# Interface replacements in a minibinder against a bacterial SirA-like protein

The target is a SirA-like protein from bacteria.

Target sequence: MTYDYEFDGTAFSCPLLLTHTKKEIEKIPAGKILKIITKDPSAVIDFKTYTSITKHTLLTYEKKEELFYFYIKKGN

Starting binder sequence: GKEEEKEFEKIIEKAKPEVKEALREIKKTDPEIMRQLLAIFKDGEEKNLHIFRDEDTNSRYLIVSNKKDDILMLVFLGPIQ

Predicted starting complex, target first:
């Protein structure tokens, strides 16, 4: 998946993971894609719900071994 | 208590129809969740209530958020009907 910015969130679990991800999203320009890496499986529902109430889009996510990768496009 | 239920009814009355139904179910079946919701509303700040359906897991949720899009509470409501 193509992305513009990367955030290694493996040191965090929810709720801190979402809090830090919001801060990273605020730093990037609208239309850009942030890749988030985490070990926390709870991130799946957290990122789905967060993007559902905002203008951001969860483009896709994948699990490889013990890691989850999320690709969020910043909305306007 | 009766005062808590009366305050919760005010939240229900302002909600959209789909959210009203979920809130009534919570009031009826899960008084602890009702109390947690009431506590979130105590600061007097505006809250947004949404129903989110996750088709992948066949699950419904109530999302409580603030004007800054912080998720304050996520309540599992059961399977999509």
């Amino acid at each position: 998946m193509t992305y513009d910015y990367e955030f290694d969130g493996t040191a965090f679990s929810c709720p801190l993971l979402l809090t830090h991800t919001k801060k990273e999203i605020e730093k990037i320009p609208a239309g850009k894609i942030l890749k988030i890496i985490t070990k926390d499986p709870s991130a799946v529902i957290d990122f789905k719900t967060y993007t559902s109430i905002t203008k951001h889009t969860l483009l896709t996510y994948e699990k490889k071994e013990e890691l989850f990768y999320f690709y969020i496009k910043k909305g306007n | 208590g009766k005062e808590e239920e009366k305050e919760f009814e005010k939240i229900i009355e302002k909600a959209k129809p789909e959210v009203k139904e979920a809130l009534r179910e919570i009031k009826k079946t899960d008084p602890e969740i009702m109390r947690q919701l009431l506590a979130i509303f105590k600061d007097g700040e505006e809250k947004n209530l949404h129903i989110f359906r996750d088709e992948d897991t066949n699950s419904r949720y109530l999302i409580v958020s603030n004007k800054k899009d912080d998720i304050l509470m996520l309540v599992f409501l059961g399977p999509i009907q």

Every structure and every statement about binding here comes from computational prediction, not from measurement.

## The strand face and its adjoining loops

The first variant is D54E/Y61A/I71Y. In the starting design, binder D54 forms a salt bridge with target K48, binder Y61 rests on target I45, and binder I71 lies against target T49, Y50 and I53. Versus the start, this variant is probably a far weaker binder, so the start remains the working design. The model finds no reliable binding arrangement. Lost ring packing at position 61, crowding at 71 or a displaced charge at 54 could each contribute.

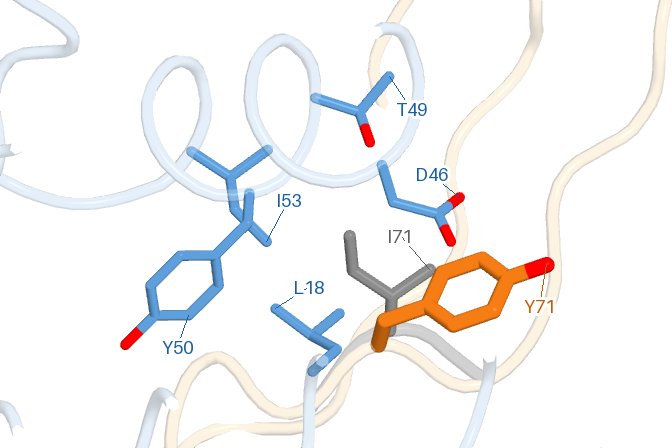
I71Y is overlaid on the earlier design's pose near target L18, D46, T49, Y50 and I53, with the old side chain gray, the new one orange and target residues blue. Here and below, any dashes link polar atoms that lie close in one sampled model; the text goes by what most predictions agree on, which may be fewer bonds.

Y61V/D70A replaces the ring that touches target I45 and the loop aspartate that pairs with target K22. With these replacements, predicted affinity falls sharply, and the binder's placement becomes uncertain. Valine has less reach than tyrosine and alanine cannot form a salt bridge, so either may be responsible.

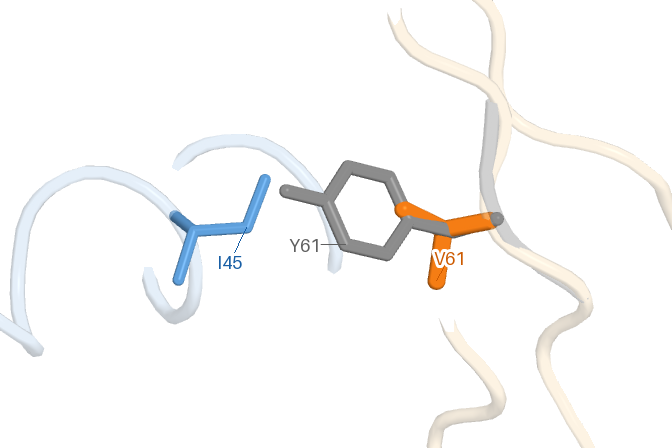
Y61V is overlaid on the earlier design's pose beside target I45.

D54S changes only the strand aspartate that lies against target K48 and pairs with its charge. As a variant of the working design, it is predicted to be a much weaker binder, with no dependable docking. Serine is polar but short and neutral, so this isolated change suggests that the carboxylate facing target K48 is important.

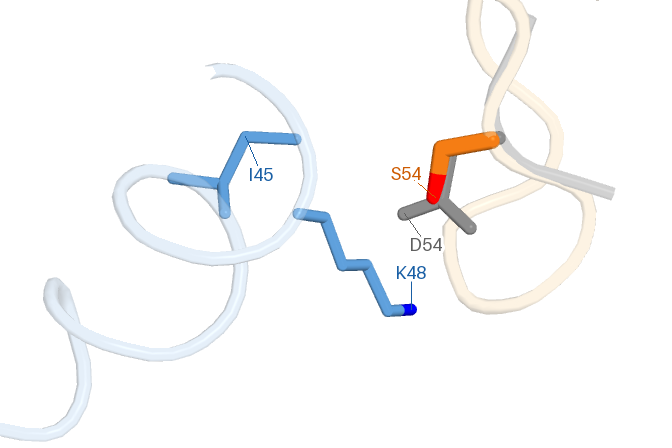
D54S is overlaid on the earlier design's pose near target I45 and K48.

I63L/D69S alters a strand isoleucine that touches target T49 and I53 and a loop aspartate that touches target T54. With this pair, the modelled binder appears to bind less tightly, and neither replacement is kept. Binder L63 retains target T49 but loses I53, while binder S69 exchanges the contact with target T54 for a backbone hydrogen bond to target K22. Binder L74 also reaches target I45. The new contacts may not make up for the lost packing.

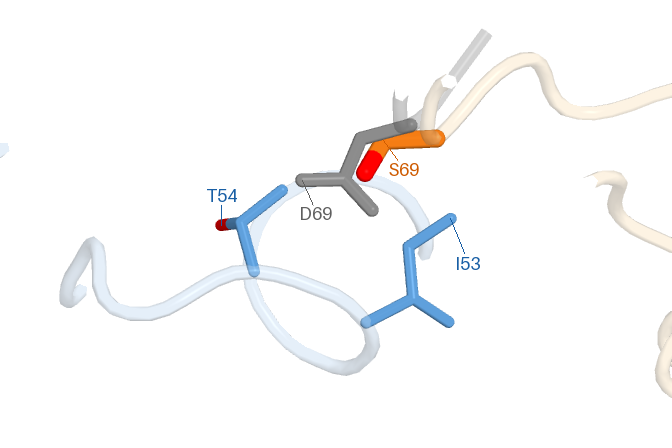
D69S is shown with target I53 and T54.

D56E adds a methylene to a loop residue that forms a salt bridge with target K48. Versus the working design, this variant is predicted to be the stronger binder, and it is carried forward. Binder E56 keeps the salt bridge and now also lies against target Y61 and hydrogen bonds to it. The longer side chain probably lets one carboxylate serve both target residues.

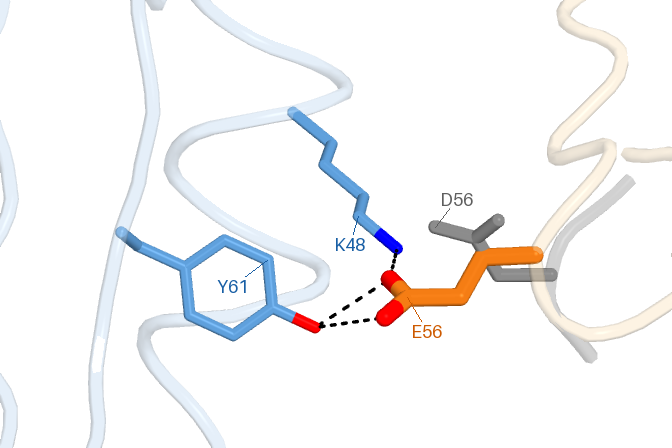
D56E is shown with target K48 and Y61.

## Contacts around target K48 and T49

F52T/I63N/L74V changes a residue on each of three strands. All three touch target T49, with binder F52 also covering target K48 and S52, and binder I63 reaching target I53. With these replacements, computed affinity drops steeply, and no well-defined complex emerges. Smaller or more polar side chains probably erode the nonpolar surface that meets the target helix, though their effects cannot be separated.

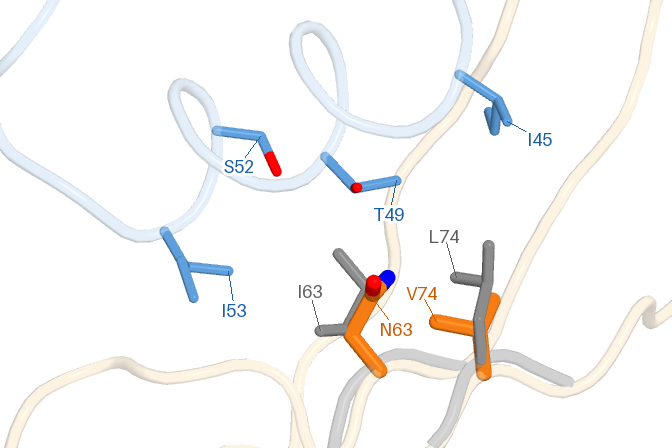
L74V and I63N are overlaid on the earlier design's pose near target I45, T49, S52 and I53.

E56D/L74M shortens the glutamate that links target K48 and Y61 and replaces the leucine against target T49. As a variant of the working design, it is expected to be a far weaker binder, and its contacts cannot be assigned reliably. Returning to aspartate presumably gives up the reach to target Y61. The loss is larger than the earlier gain from D56E, which suggests that methionine also fits poorly.

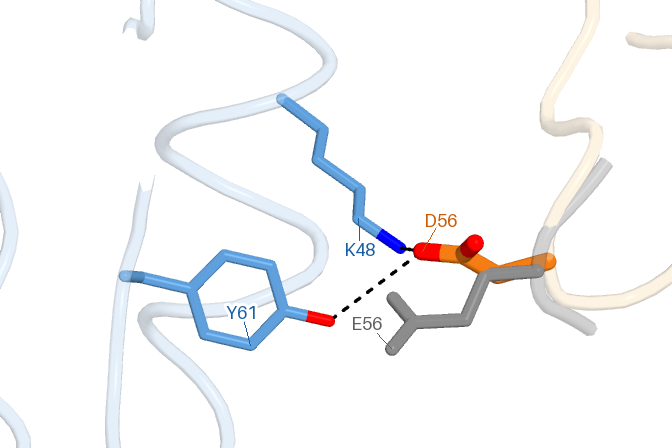
E56D is shown with target K48 and Y61.

F52D/D70N puts an acid in place of the ring over target K48, T49 and S52, and neutralizes the partner of target K22. With this pair, the binder appears in the prediction to bind much less tightly and has no settled position. Although aspartate might attract target K48, it cannot supply a ring's broad packing surface. Losing the charge opposite target K22 may add to the cost.

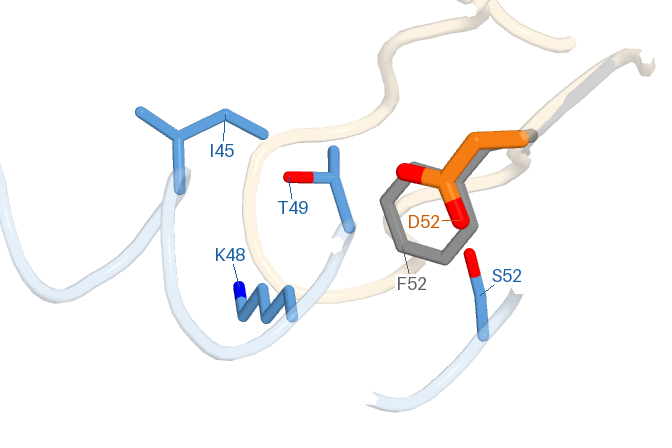
F52D is overlaid on the earlier design's pose near target I45, K48, T49 and S52.

F52W/E56D/Y61F enlarges that same ring, shortens the acid contacting target K48 and Y61, and removes the hydroxyl from the binder tyrosine on target I45. Versus the working design, this variant is probably a much weaker binder. Its modelled arrangement is unreliable, even though each replacement stays within a chemical family. The shorter acid likely explains part of the loss, and the bulkier indole or missing hydroxyl may explain the rest.

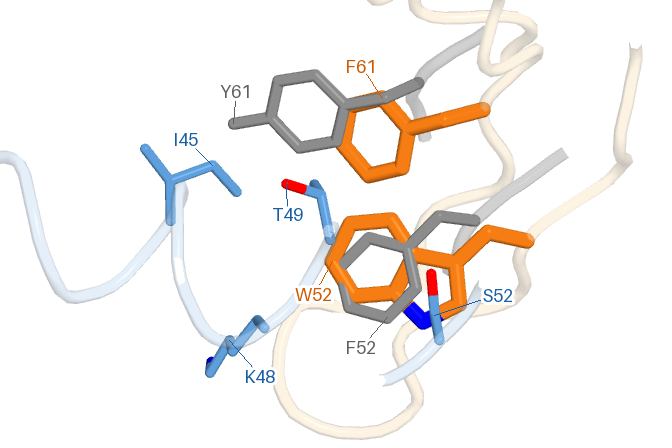
F52W and Y61F are shown with target I45, K48, T49 and S52.

D54Y/D70W/L74S places aromatic residues at the acidic positions paired with target K48 and K22, and serine at the leucine touching target T49. With these replacements, predicted affinity falls a long way, leaving the binding geometry unresolved. Neither ring can form a salt bridge, and serine offers little nonpolar surface. The result agrees with D54S, although it does not isolate position 54.

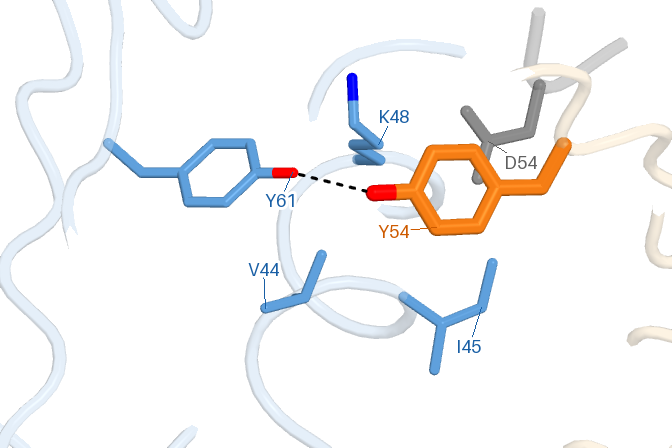
D54Y is shown with target V44, I45, K48 and Y61.

E56R/L74N reverses the charge beside target K48 and Y61 and substitutes an amide for the leucine on target T49. As a variant of the working design, it is computed to be a far weaker binder, without a trustworthy fit to the target. Arginine would be expected to repel target K48, and the short, polar asparagine may pack less well than leucine.

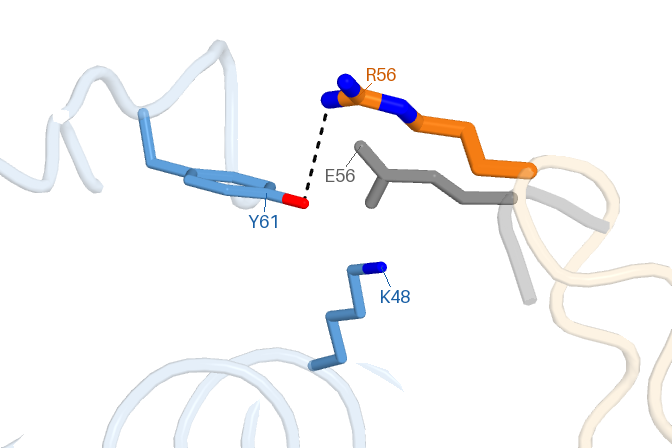
E56R is shown with target K48 and Y61.

## The edges of the interface

H50F replaces the strand histidine that rests against target I53. With this change alone, the modelled binder appears to bind far less tightly, and its orientation is uncertain. The contact with a nonpolar isoleucine does not explain this result. Histidine's smaller size or its capacity for hydrogen bonding may matter here.

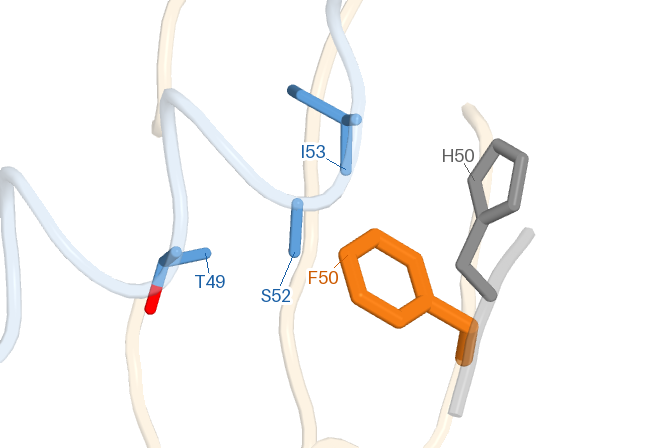
H50F is shown with target T49, S52 and I53.

D54Q/K68W/D69Y neutralizes a partner of target K48 and puts large rings into a loop. There, binder K68 makes a backbone hydrogen bond to target K22 and binder D69 touches target T54. Versus the working design, this variant is predicted to be much the weaker binder, and no clear interface is obtained. Given D54S, the lost charge at position 54 could be enough, so the result says little about the rings.

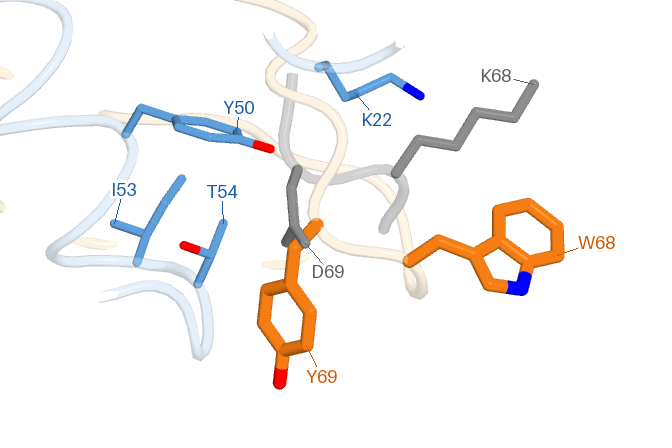
D69Y and K68W are shown with target K22, Y50, I53 and T54.

E56I/Y61F removes the carboxylate that engages target K48 and Y61, along with the hydroxyl of the binder ring on target I45. With this pair, expected affinity declines steeply, and the model cannot place the binder with confidence. An isoleucine side chain can make neither the salt bridge nor the hydrogen bond, which is a plausible cause. The effect of Y61F alone remains unknown.

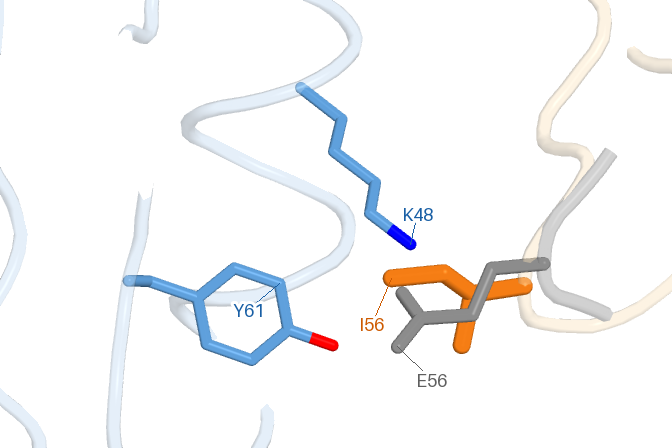
E56I is overlaid on the earlier design's pose near target K48 and Y61.

## The sheet and the surrounding scaffold

M34A/N48T/L74R changes two binder residues with no persistent target contact, together with the leucine against target T49. As a variant of the working design, it is predicted to be a stronger binder, and all three replacements are carried forward alongside D56E. Binder R74 lies along target I45 and T49, hydrogen bonds to T49 and forms a salt bridge with target D46. Binder D69 gains a backbone hydrogen bond to target K22, while binder F52 loses target T49 and binder I71 loses target I53.

Arginine plausibly suits this site because its aliphatic stem can pack while its charged tip reaches an acid. Binder A34 and T48 still make no lasting target contact, but indirect contributions from them cannot be excluded.

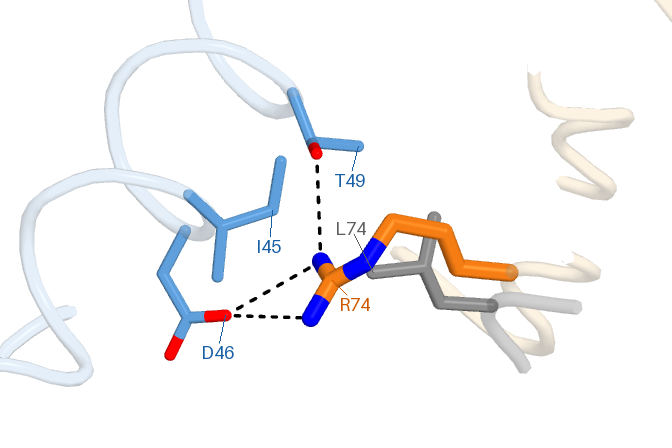
L74R is shown with target I45, D46 and T49.

D54S/K68R removes an acid paired with target K48 and replaces the lysine that makes a backbone hydrogen bond to target K22. With this pair, the binder appears in the model to bind much less tightly, with no reliable placement. A backbone bond need not depend on the side chain, and D54S was already damaging alone. The missing carboxylate is therefore the likelier cause, even with binder R74 present.

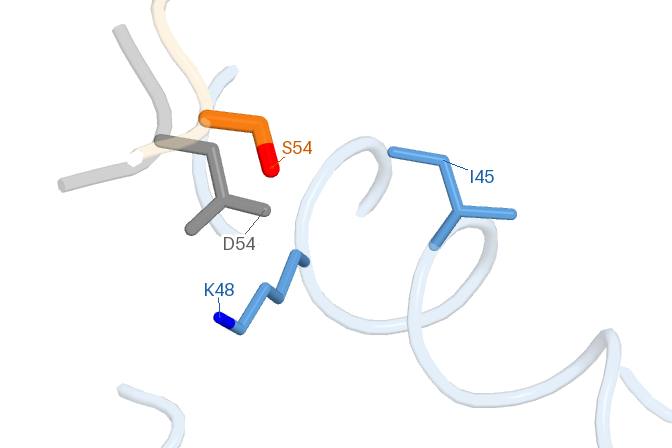
D54S is shown with target I45 and K48.

D30N/I63V neutralizes a loop residue with no stable target contact and trims the isoleucine on target T49 and I53. Versus the working design, this variant is predicted to be the stronger binder, and it becomes the new working design. Binder V63 keeps both contacts, binder F52 regains target T49, and binder N30 remains unengaged. Valine preserves the nonpolar, β-branched shape that leucine and asparagine do not, and its smaller size may let the sheet settle against the helix. A contribution from D30N is also possible.

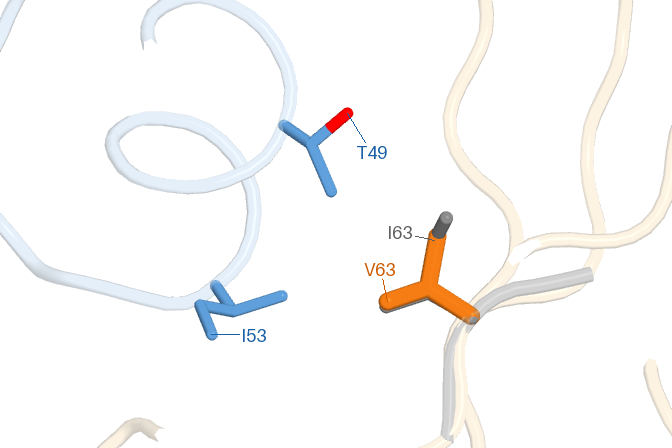
I63V is shown with target T49 and I53.

R24E reverses a charge on a binder helix, at a position with no sustained target contact. With R24E, predicted affinity stays about where it was, and the replacement is not kept. The glutamate does not engage the target either, probably because it lies too far from the interface.

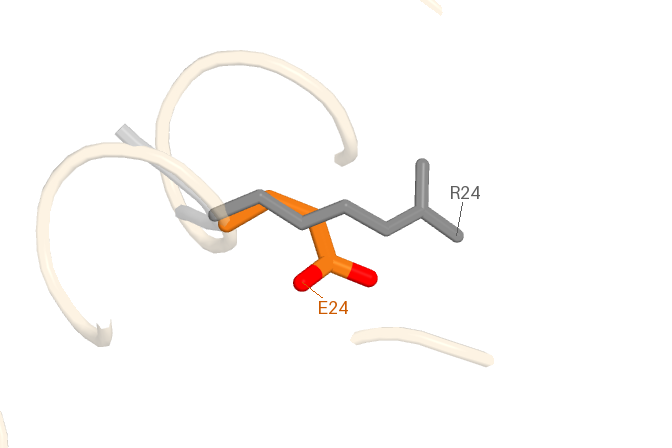
R24E is shown with no target residue near enough to be drawn.

H50R/S59K/R74K alters three strand positions. In the working design, binder H50 now touches target S52 and hydrogen bonds to its backbone, binder S59 has no regular target contact, and binder R74 engages target I45, D46 and T49. As a variant of that design, the combination is expected to be a far weaker binder, and it is not adopted. The resulting complex is poorly defined. Lysine keeps the charge at position 74 but may not reproduce arginine's hydrogen-bonding geometry, and H50F has already shown that position 50 is sensitive.

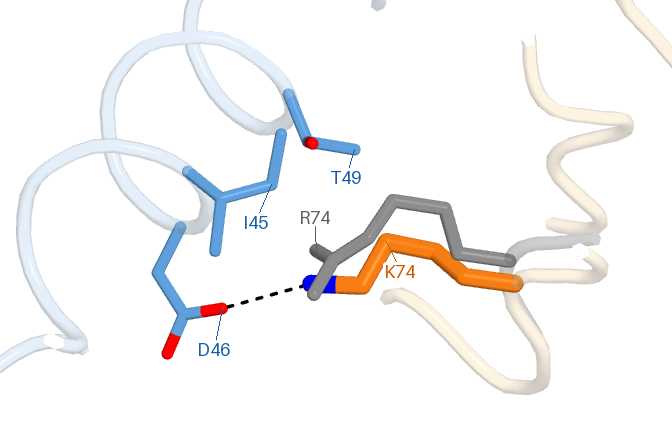
R74K is shown with target I45, D46 and T49.

## The complete interface

The best design overall carries D30N/M34A/N48T/D56E/I63V/L74R. It is predicted to bind far more strongly than the start, and its interface is modelled with confidence.

Final binder sequence: GKEEEKEFEKIIEKAKPEVKEALREIKKTNPEIARQLLAIFKDGEEKTLHIFRDEETNSRYLVVSNKKDDILMRVFLGPIQ

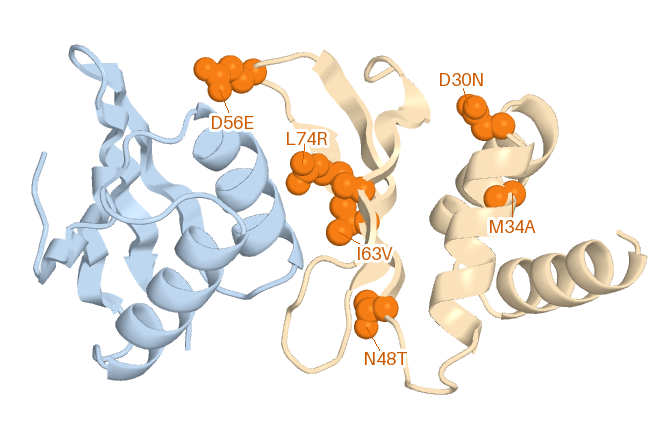
The whole final complex is shown with the target pale blue, the binder pale orange and the side chains that differ from the start as orange spheres.

The predictions favor a binder whose sheet covers the target helix from I45 to I53 with aromatic and compact nonpolar side chains. Binder F52 spans target K48, T49 and S52, binder Y61 covers target I45, and a small β-branched residue at binder position 63 meets target T49 and I53. Binder S65 also touches target I53, and the binder's loop residue I71 rests on target T49 and Y50.

Around this patch, the predictions favor complementary charges with suitable reach. Target K48 is best served by aspartate at binder position 54 and glutamate at 56, the latter long enough to engage target Y61. Target D46 pairs with binder R74, whose stem also contributes packing. Target K22 is held by binder D70 and by backbone hydrogen bonds at binder positions 68 and 69, while histidine at binder position 50 bonds to the backbone of target S52.

The clearest changes to avoid, each tested alone, are trading the acid at binder position 54 for serine and the histidine at 50 for phenylalanine. Combined replacements also argue, less directly, against a nonpolar or positive residue at 56, a neutral residue at 70, a short polar residue at 74, and removing the rings at 52 and 61.